User: What surface does the binder cover on this target, an HTH hxlR-type domain-containing protein from Enterococcus?

Target sequence: MQDVIKGKWKSPILQYLDTGSKRPKELLDLCAGISTKVMKEQLTQLKEDGLIERIVFPEEVPVKVEYSLTVYGKQFIPLLHQLCEIGEAHAKKHDLAIKKTNYS

Starting minibinder, 84 residues: MIREMLRLVERAMRGFERERGRDPERVYRREARRLREEGSRDSRFFLFLLKEIFREAKEFGRKNIRRATLIVFQAFYFRLERML

Predicted starting complex, target first:
Amino acid sequence: MQDVIKGKWKSPILQYLDTGSKRPKELLDLCAGISTKVMKEQLTQLKEDGLIERIVFPEEVPVKVEYSLTVYGKQFIPLLHQLCEIGEAHAKKHDLAIKKTNYS
Amino acid sequence: MIREMLRLVERAMRGFERERGRDPERVYRREARRLREEGSRDSRFFLFLLKEIFREAKEFGRKNIRRATLIVFQAFYFRLERML
């Protein structure tokens, strides 16, 4: 039940990976407020969904692991952005009317 | 209100999450019916968003519709939560 809301973190993870592959610790630092446990869960789910892949660099000392967008994951990013902008714009329009605020 | 939109998004996410391997169009129709019956301004907005999100999710193929829809709603939840 709680993992549905934890899935909110998938979007920022995917967007950060759009700039290049990243280590789990880099993603953890970039996603302020996420716990290590939740990050691992989301990375596993994104990999199972085919949106990211886990890349191991065994020749590095210590062994290096990074995550990267798949081809499918890269194609998903623009659609995700567009749909969220539409929803956010509508939500802001109505929230501003209720609060009688403009800029600030 | 942003909090009402968060509740509507969460409800939709839970509906799609529960329907593993089943017909995501059935989940869509059930959520759409509920939103029409509620009729509030927020429910009407969310019905519009649900239609757009589900339509776009279909572009990812039938086996991916549920997961694509879920991820978009989860992303929307993240954005709405940051607006509080």

Advisor: A largely helical one. The binder's third and fourth helices lie across a stretch running from target Y72 to H94, which includes the nonpolar F76, L79, L80 and L83. Its first and fourth helices also meet the target's N-terminal segment, around V4 to P12. Every structure and effect here is computed, and none is confirmed by experiment. Each candidate is compared with the parent sequence, the best design up to that point.

User: What does I2Y+Y77S do?

Advisor: It is predicted to destabilize the complex severely. In the parent sequence, binder I2 only grazes target A91 and D95, while binder Y77 rests against target I5 and K8. The candidate has no reliable placement. Losing the ring at 77 is a plausible cause, but the edits cannot be separated.

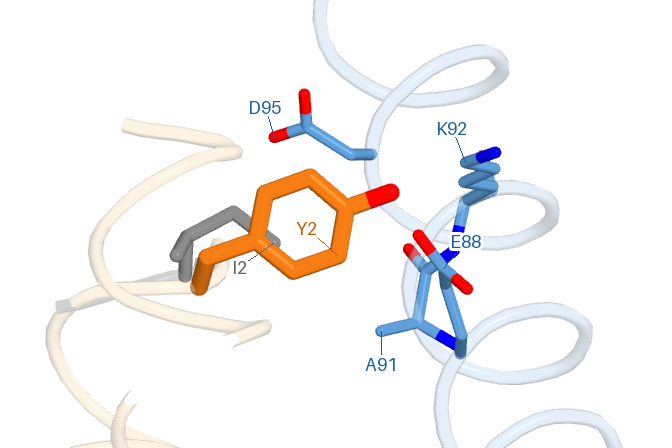
I2Y near target E88, A91, K92 and D95, overlaid on the earlier pose, with the old side chain gray, the new one orange and target residues blue. Only one of the repeated predictions is pictured each time, with dashes for its possible hydrogen bonds; some don't hold up in repeat predictions, and the text doesn't count them.

User: And A68L, in the fourth helix?

Advisor: The prediction is a much more stable complex. Alanine and leucine both touch target F76, but leucine probably covers more of the ring. Neighboring binder V72 now reaches target F76 too, and binder I71 meets target K10. This becomes the parent sequence.

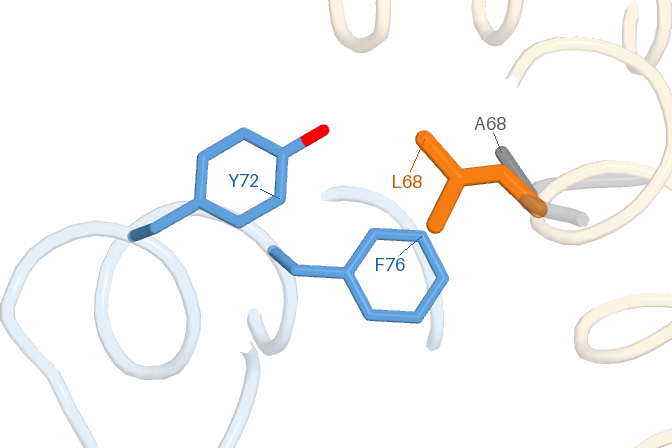
A68L beside target Y72 and F76.

User: How does L49F+R67S fare?

Advisor: The pair is predicted to stabilize the complex, and both edits carry forward. Binder L49 touches target G87, and phenylalanine extends that contact to target L83. A glycine leaves room on a helix face, which may suit a flat ring. At binder 67, serine replaces arginine's salt bridge to target D49 with a hydrogen bond. Either edit could supply the gain.

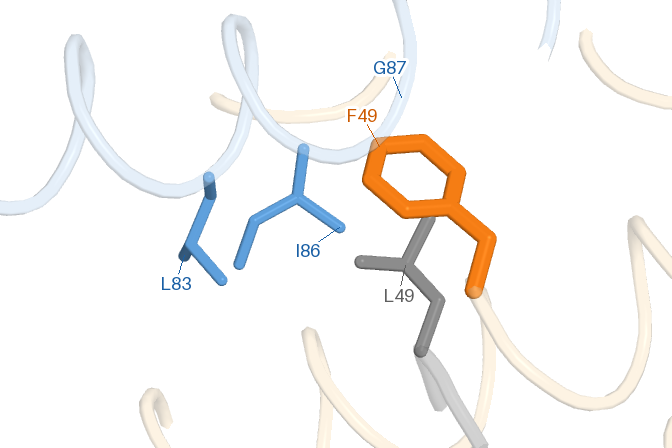
L49F with target L83, I86 and G87.

User: What about I2A+E56R?

Advisor: This candidate is predicted to destabilize the complex and is set aside. Alanine loses binder I2's faint contact with target A91. Arginine at binder 56 keeps glutamate's contacts with target L79 and L83 and adds a hydrogen bond to target Q82, while binder F78 leaves target P12. These mixed changes offer no clear explanation.

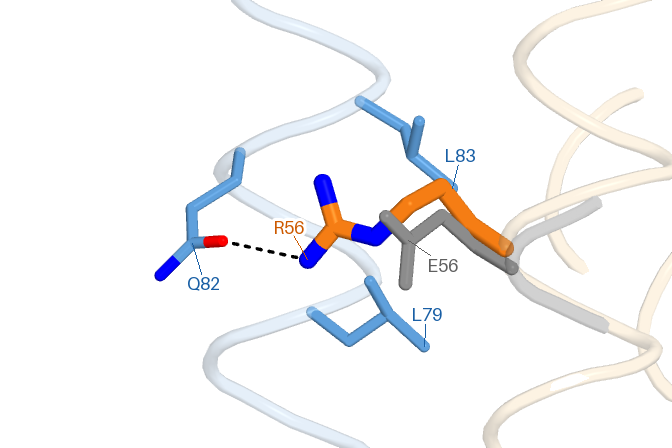
E56R with target L79, Q82 and L83.

User: What happens with S67R+F78S+M83R?

Advisor: A large predicted destabilization, with no dependable binding arrangement. In the parent sequence, binder S67 hydrogen-bonds to target D49, binder F78 lies against target K8 and P12, and binder M83 touches target K92. Arginine at 67 is compatible with the starting complex, so suspicion falls more on the lost ring at 78 or the positive charge placed near target K92.

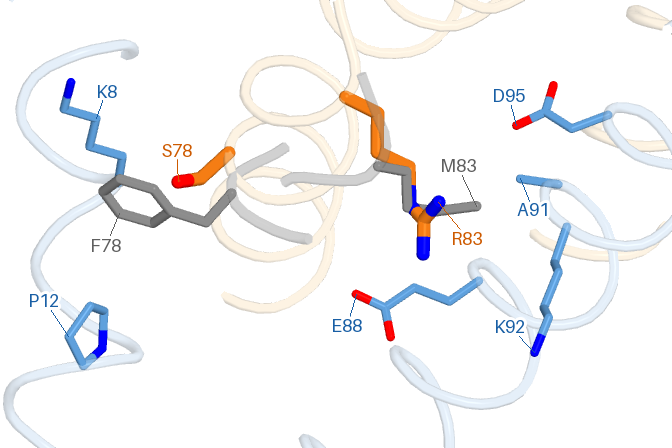
M83R and F78S with target K8, P12, E88, A91, K92 and D95.

User: And G61D+Q74E+A75G?

Advisor: Together they are predicted to stabilize the complex, giving a new parent sequence. In the binder's loop, G61 hardly reaches target Y72, whereas aspartate rests against it and forms a hydrogen bond. Binder Q74's hydrogen bond to the target G7 backbone gives way to glutamate lying along target K8 to S11, bonding to the backbone of W9, K10 and S11. A carboxylate suits exposed backbone NH groups. Glycine at binder 75 gives up alanine's contact with target L80 and only brushes target S11 and C84. No single edit can take the credit.

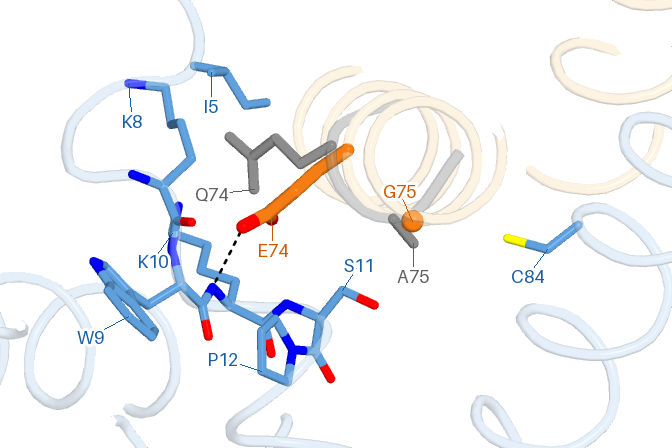
Q74E and A75G with target I5, K8 to P12, and C84.

User: What is the effect of L68K+E74F?

Advisor: The complex is predicted to be far less stable, and the binder sits differently. Lysine at binder 68 loses leucine's contact with target F76. Phenylalanine at binder 74 cannot make glutamate's hydrogen bonds to the target backbone and ends up against target I86 and H90. Each edit removes chemistry that seems matched to its site, and neither is kept.

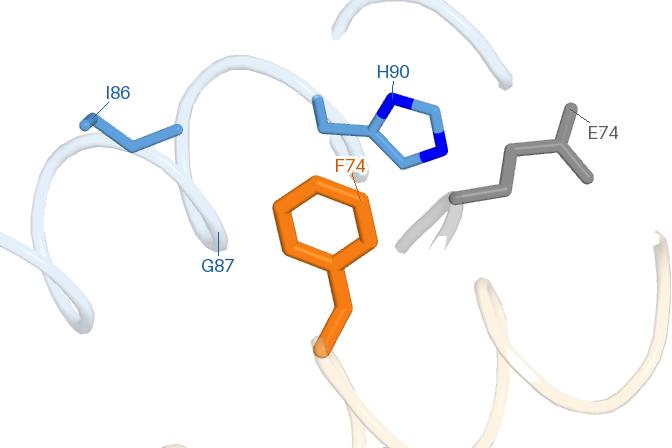
E74F with target I86, G87 and H90, the old binder overlaid on the new pose.

User: And E74R alone?

Advisor: That edit is predicted to destabilize the complex sharply. Arginine touches only target G7, and the hydrogen bonds to the target W9 to S11 backbone disappear. Its side chain cannot accept hydrogen bonds, and its positive charge probably sits poorly near target K8 and K10. The parent sequence keeps glutamate.

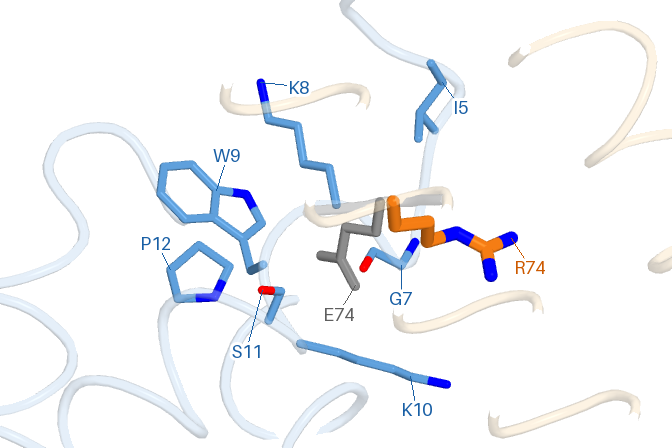
E74R with target I5 and G7 to P12.

User: How about E56W+L68I+R82S?

Advisor: Predicted stability falls steeply, so the parent sequence stands. Tryptophan at binder 56 adds target F76 to glutamate's contacts with L79 and L83. Isoleucine at binder 68 still touches target F76, and binder 82 has no consistent partner before or after. Binder N64 loses its hydrogen bond to target Y72, and binder D42 its bond to target H94. Crowding or altered shape around target F76 could be responsible, but the contacts do not settle it.

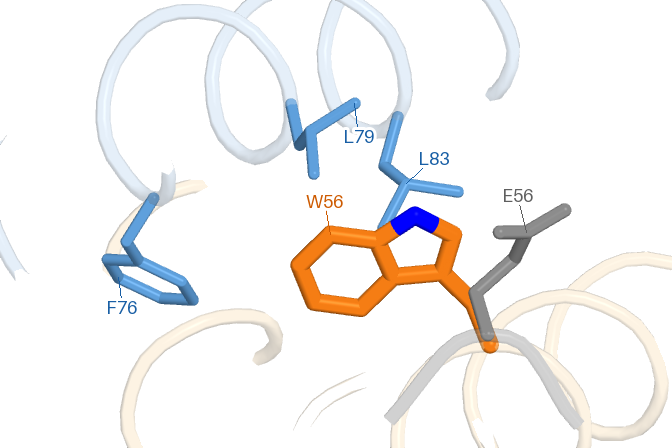
E56W with target F76, L79 and L83.

User: What does E10H+F60N give?

Advisor: It is predicted to destabilize the complex greatly. Histidine at binder 10 retains glutamate's contact with target V4 and adds a hydrogen bond to target Q2. Binder F60, however, nestles among target Y72, Q75, F76 and L79, while asparagine only skims Y72 and L79. Leaving that mostly nonpolar patch uncovered is the likelier cause.

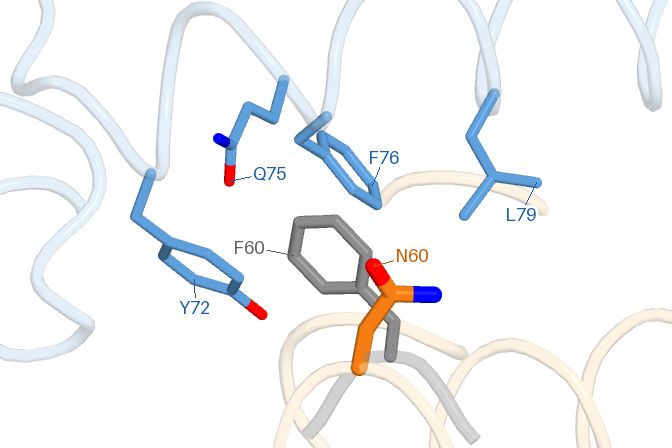
F60N with target Y72, Q75, F76 and L79.

User: And F60G+G75R+Y77I?

Advisor: The predicted destabilization is large, and the binder's position becomes uncertain. Glycine removes the binder ring that covers target Y72, Q75, F76 and L79. Arginine adds bulk where binder G75 sits near target S11 and C84, and isoleucine replaces the tyrosine touching target I5. Any of these could be costly.

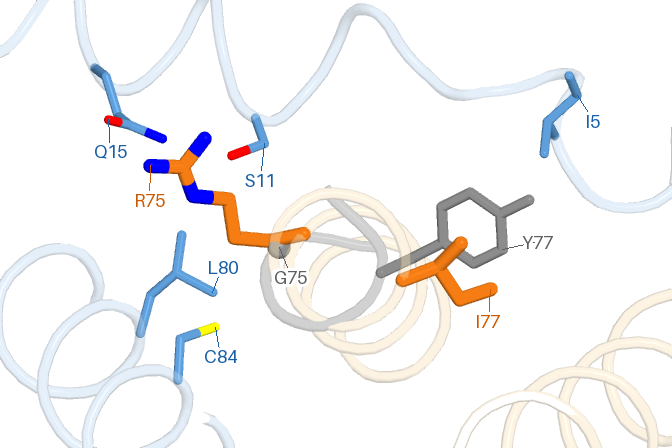
G75R and Y77I with target I5, S11, Q15, L80 and C84.

User: What about R41T+N64K?

Advisor: Predicted stability is essentially unchanged, and the parent sequence stays. Threonine drops binder R41's marginal contact with target H94. Lysine at binder 64 touches target D49 but lacks asparagine's hydrogen bonds to that residue's backbone and to target Y72. Those bonds seem dispensable, unless lysine's attraction to the aspartate compensates.

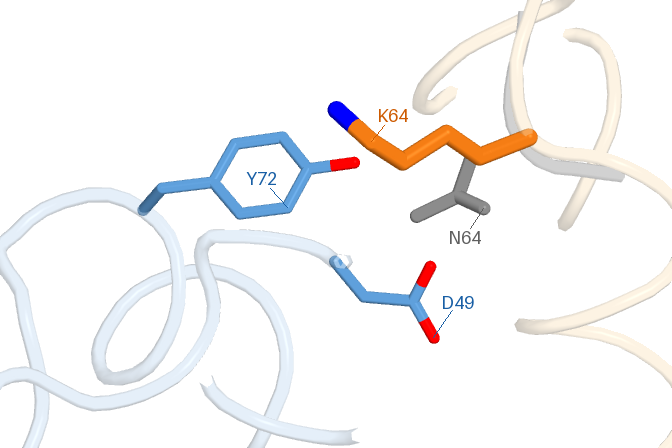
N64K with target D49 and Y72.

User: How does G75L+M83G compare?

Advisor: It is predicted to destabilize the complex heavily, leaving no trustworthy pose. Leucine may not fit where binder G75 approaches target S11 and C84. Glycine at binder 83 removes the methionine that lies against target A91 and K92, and may loosen the helix end. Their separate effects are unknown.

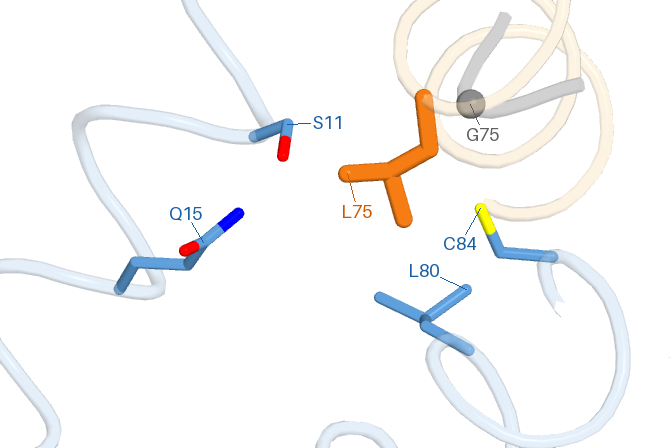
G75L with target S11, Q15, L80 and C84.

User: And L6M, in the first helix?

Advisor: It makes no appreciable difference to predicted stability and is not adopted. Neither leucine nor methionine at binder 6 holds a lasting contact with the target, so a neutral result fits this conservative swap.

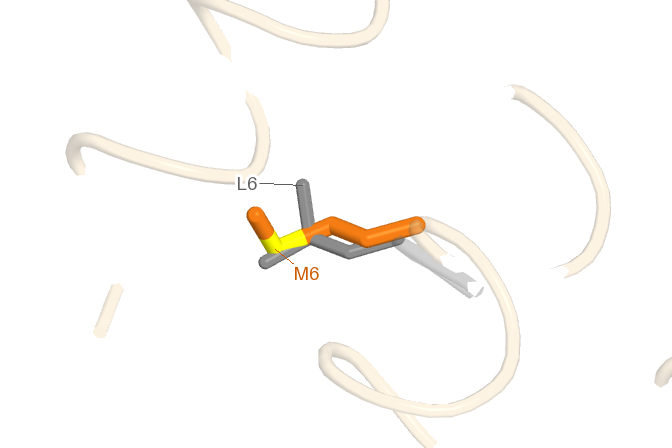
L6M, with no target residue close enough to draw.

User: What comes of E17R+E74Q?

Advisor: This pair is predicted to stabilize the complex and becomes the parent sequence. Binder 17 exchanges glutamate's salt bridge to target K8 for an arginine resting on target V4. Binder 74 returns to glutamine, leaving the target W9 to S11 backbone to hydrogen-bond with the V4 backbone and touch G7. Binder Y77 regains target K8. Glutamate is thus not essential at 74, though the pairing leaves open whether glutamine itself is better.

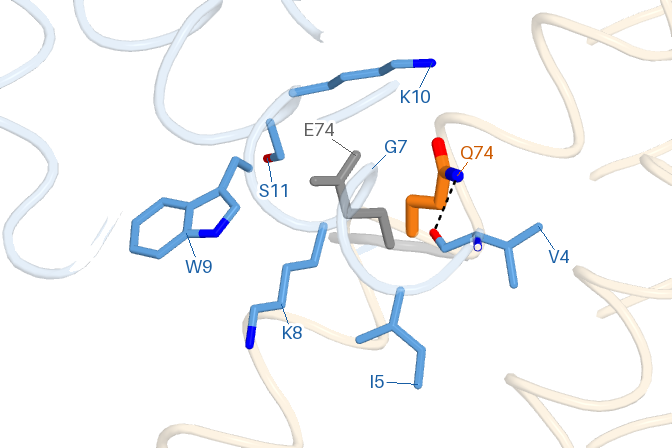
E74Q with target V4, I5 and G7 to S11.

User: What does I71Y+F78M do?

Advisor: A far less stable complex is predicted. Binder I71 touches target F76, and tyrosine also reaches target K10, L46, D49 and L51, hydrogen-bonding to D49. Methionine at binder 78 keeps target K8 and P12 but loses phenylalanine's contact with W9. Binder Q74 and Y77 also lose their holds on target V4 and I5. The added reach may come at the cost of fit along the target's N-terminal segment, and the candidate is dropped.

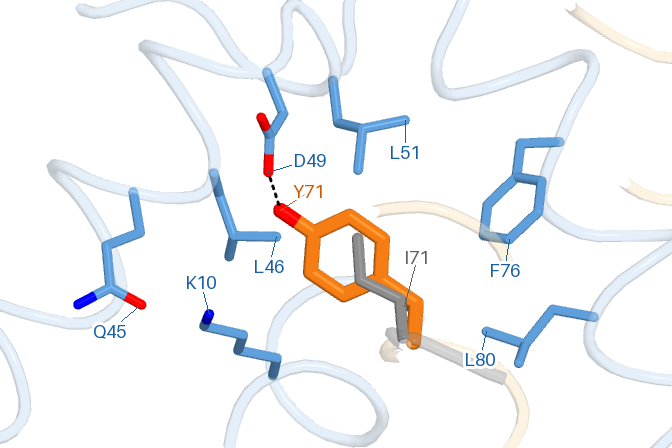
I71Y with target K10, Q45, L46, D49, L51, F76 and L80.

User: And M1Q+V72Y+Q74L?

Advisor: These are predicted to destabilize the complex drastically, and no credible placement emerges. In the parent sequence, binder M1 touches target H94 and I98, and binder V72 fits among target F76, L80 and L83, where tyrosine may be too large. Leucine cannot reproduce binder Q74's hydrogen bond to the target V4 backbone. The blame cannot be divided.

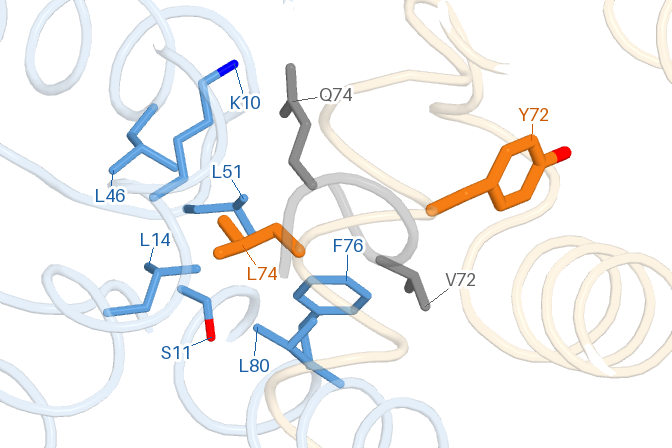
V72Y and Q74L overlaid on the earlier pose, with target K10, S11, L14, L46, L51, F76 and L80.

User: What about M13T+Y77K?

Advisor: Predicted stability drops a long way. Binder M13 covers target V4, and binder Y77 covers target I5 and K8, but neither replacement keeps a regular contact. Binder Q74's bond to the target backbone goes too. Threonine may be too short, and lysine may be repelled by target K8. The parent sequence is retained.

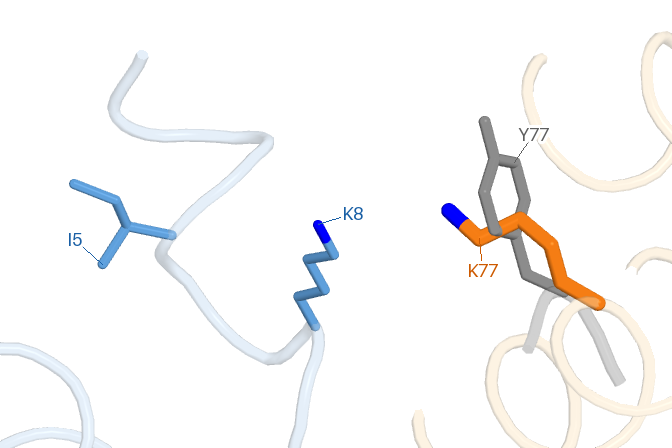
Y77K with target I5 and K8.

User: Which design is best overall?

Advisor: The one carrying E17R+L49F+G61D+R67S+A68L+A75G, with binder 74 back at its original glutamine. Its interface is modelled with confidence, and it is predicted to form a much more stable complex than the starting design.

Final sequence: MIREMLRLVERAMRGFRRERGRDPERVYRREARRLREEGSRDSRFFLFFLKEIFREAKEFDRKNIRSLTLIVFQGFYFRLERML

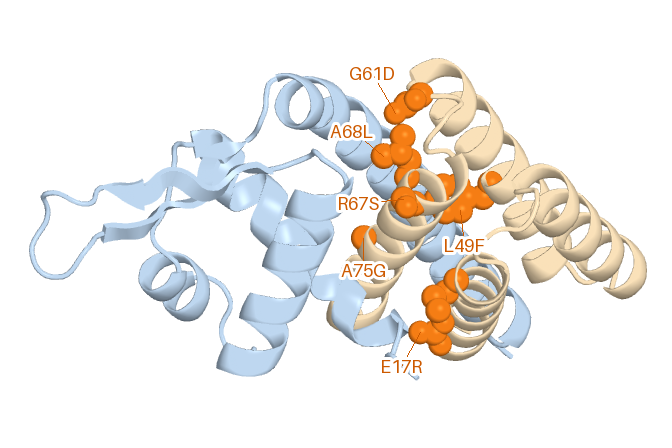
The whole final complex, with the target pale blue, the binder pale orange and side chains that differ from the start as orange spheres.

User: So what does this target want from a binder?

Advisor: The predictions favor well-fitted nonpolar cover over target F76, L79, L80 and L83, supplied by binder F49, F60, L68, I71 and V72. Leucine at 68 has the clearest support, since its gain comes from a single edit.

Along the target's N-terminal segment, they favor aromatic rings at binder 77 and 78 and a side chain at 74 that can accept backbone hydrogen bonds, either glutamine or glutamate. Binder 75, near target S11 and C84, appears to need glycine or alanine. At the rim, binder D61 and S67 offer short polar partners to target Y72 and D49, and binder M83 covers target A91 and K92. Binder 6, 41 and 64 tolerate the changes tried.

The predictions argue most directly against arginine at binder 74. They also disfavor replacing the rings at binder 60, 77 and 78, or adding bulk at 71, 72 and 75, although that evidence comes from combined edits. Extra contacts alone do not ensure a more stable predicted complex.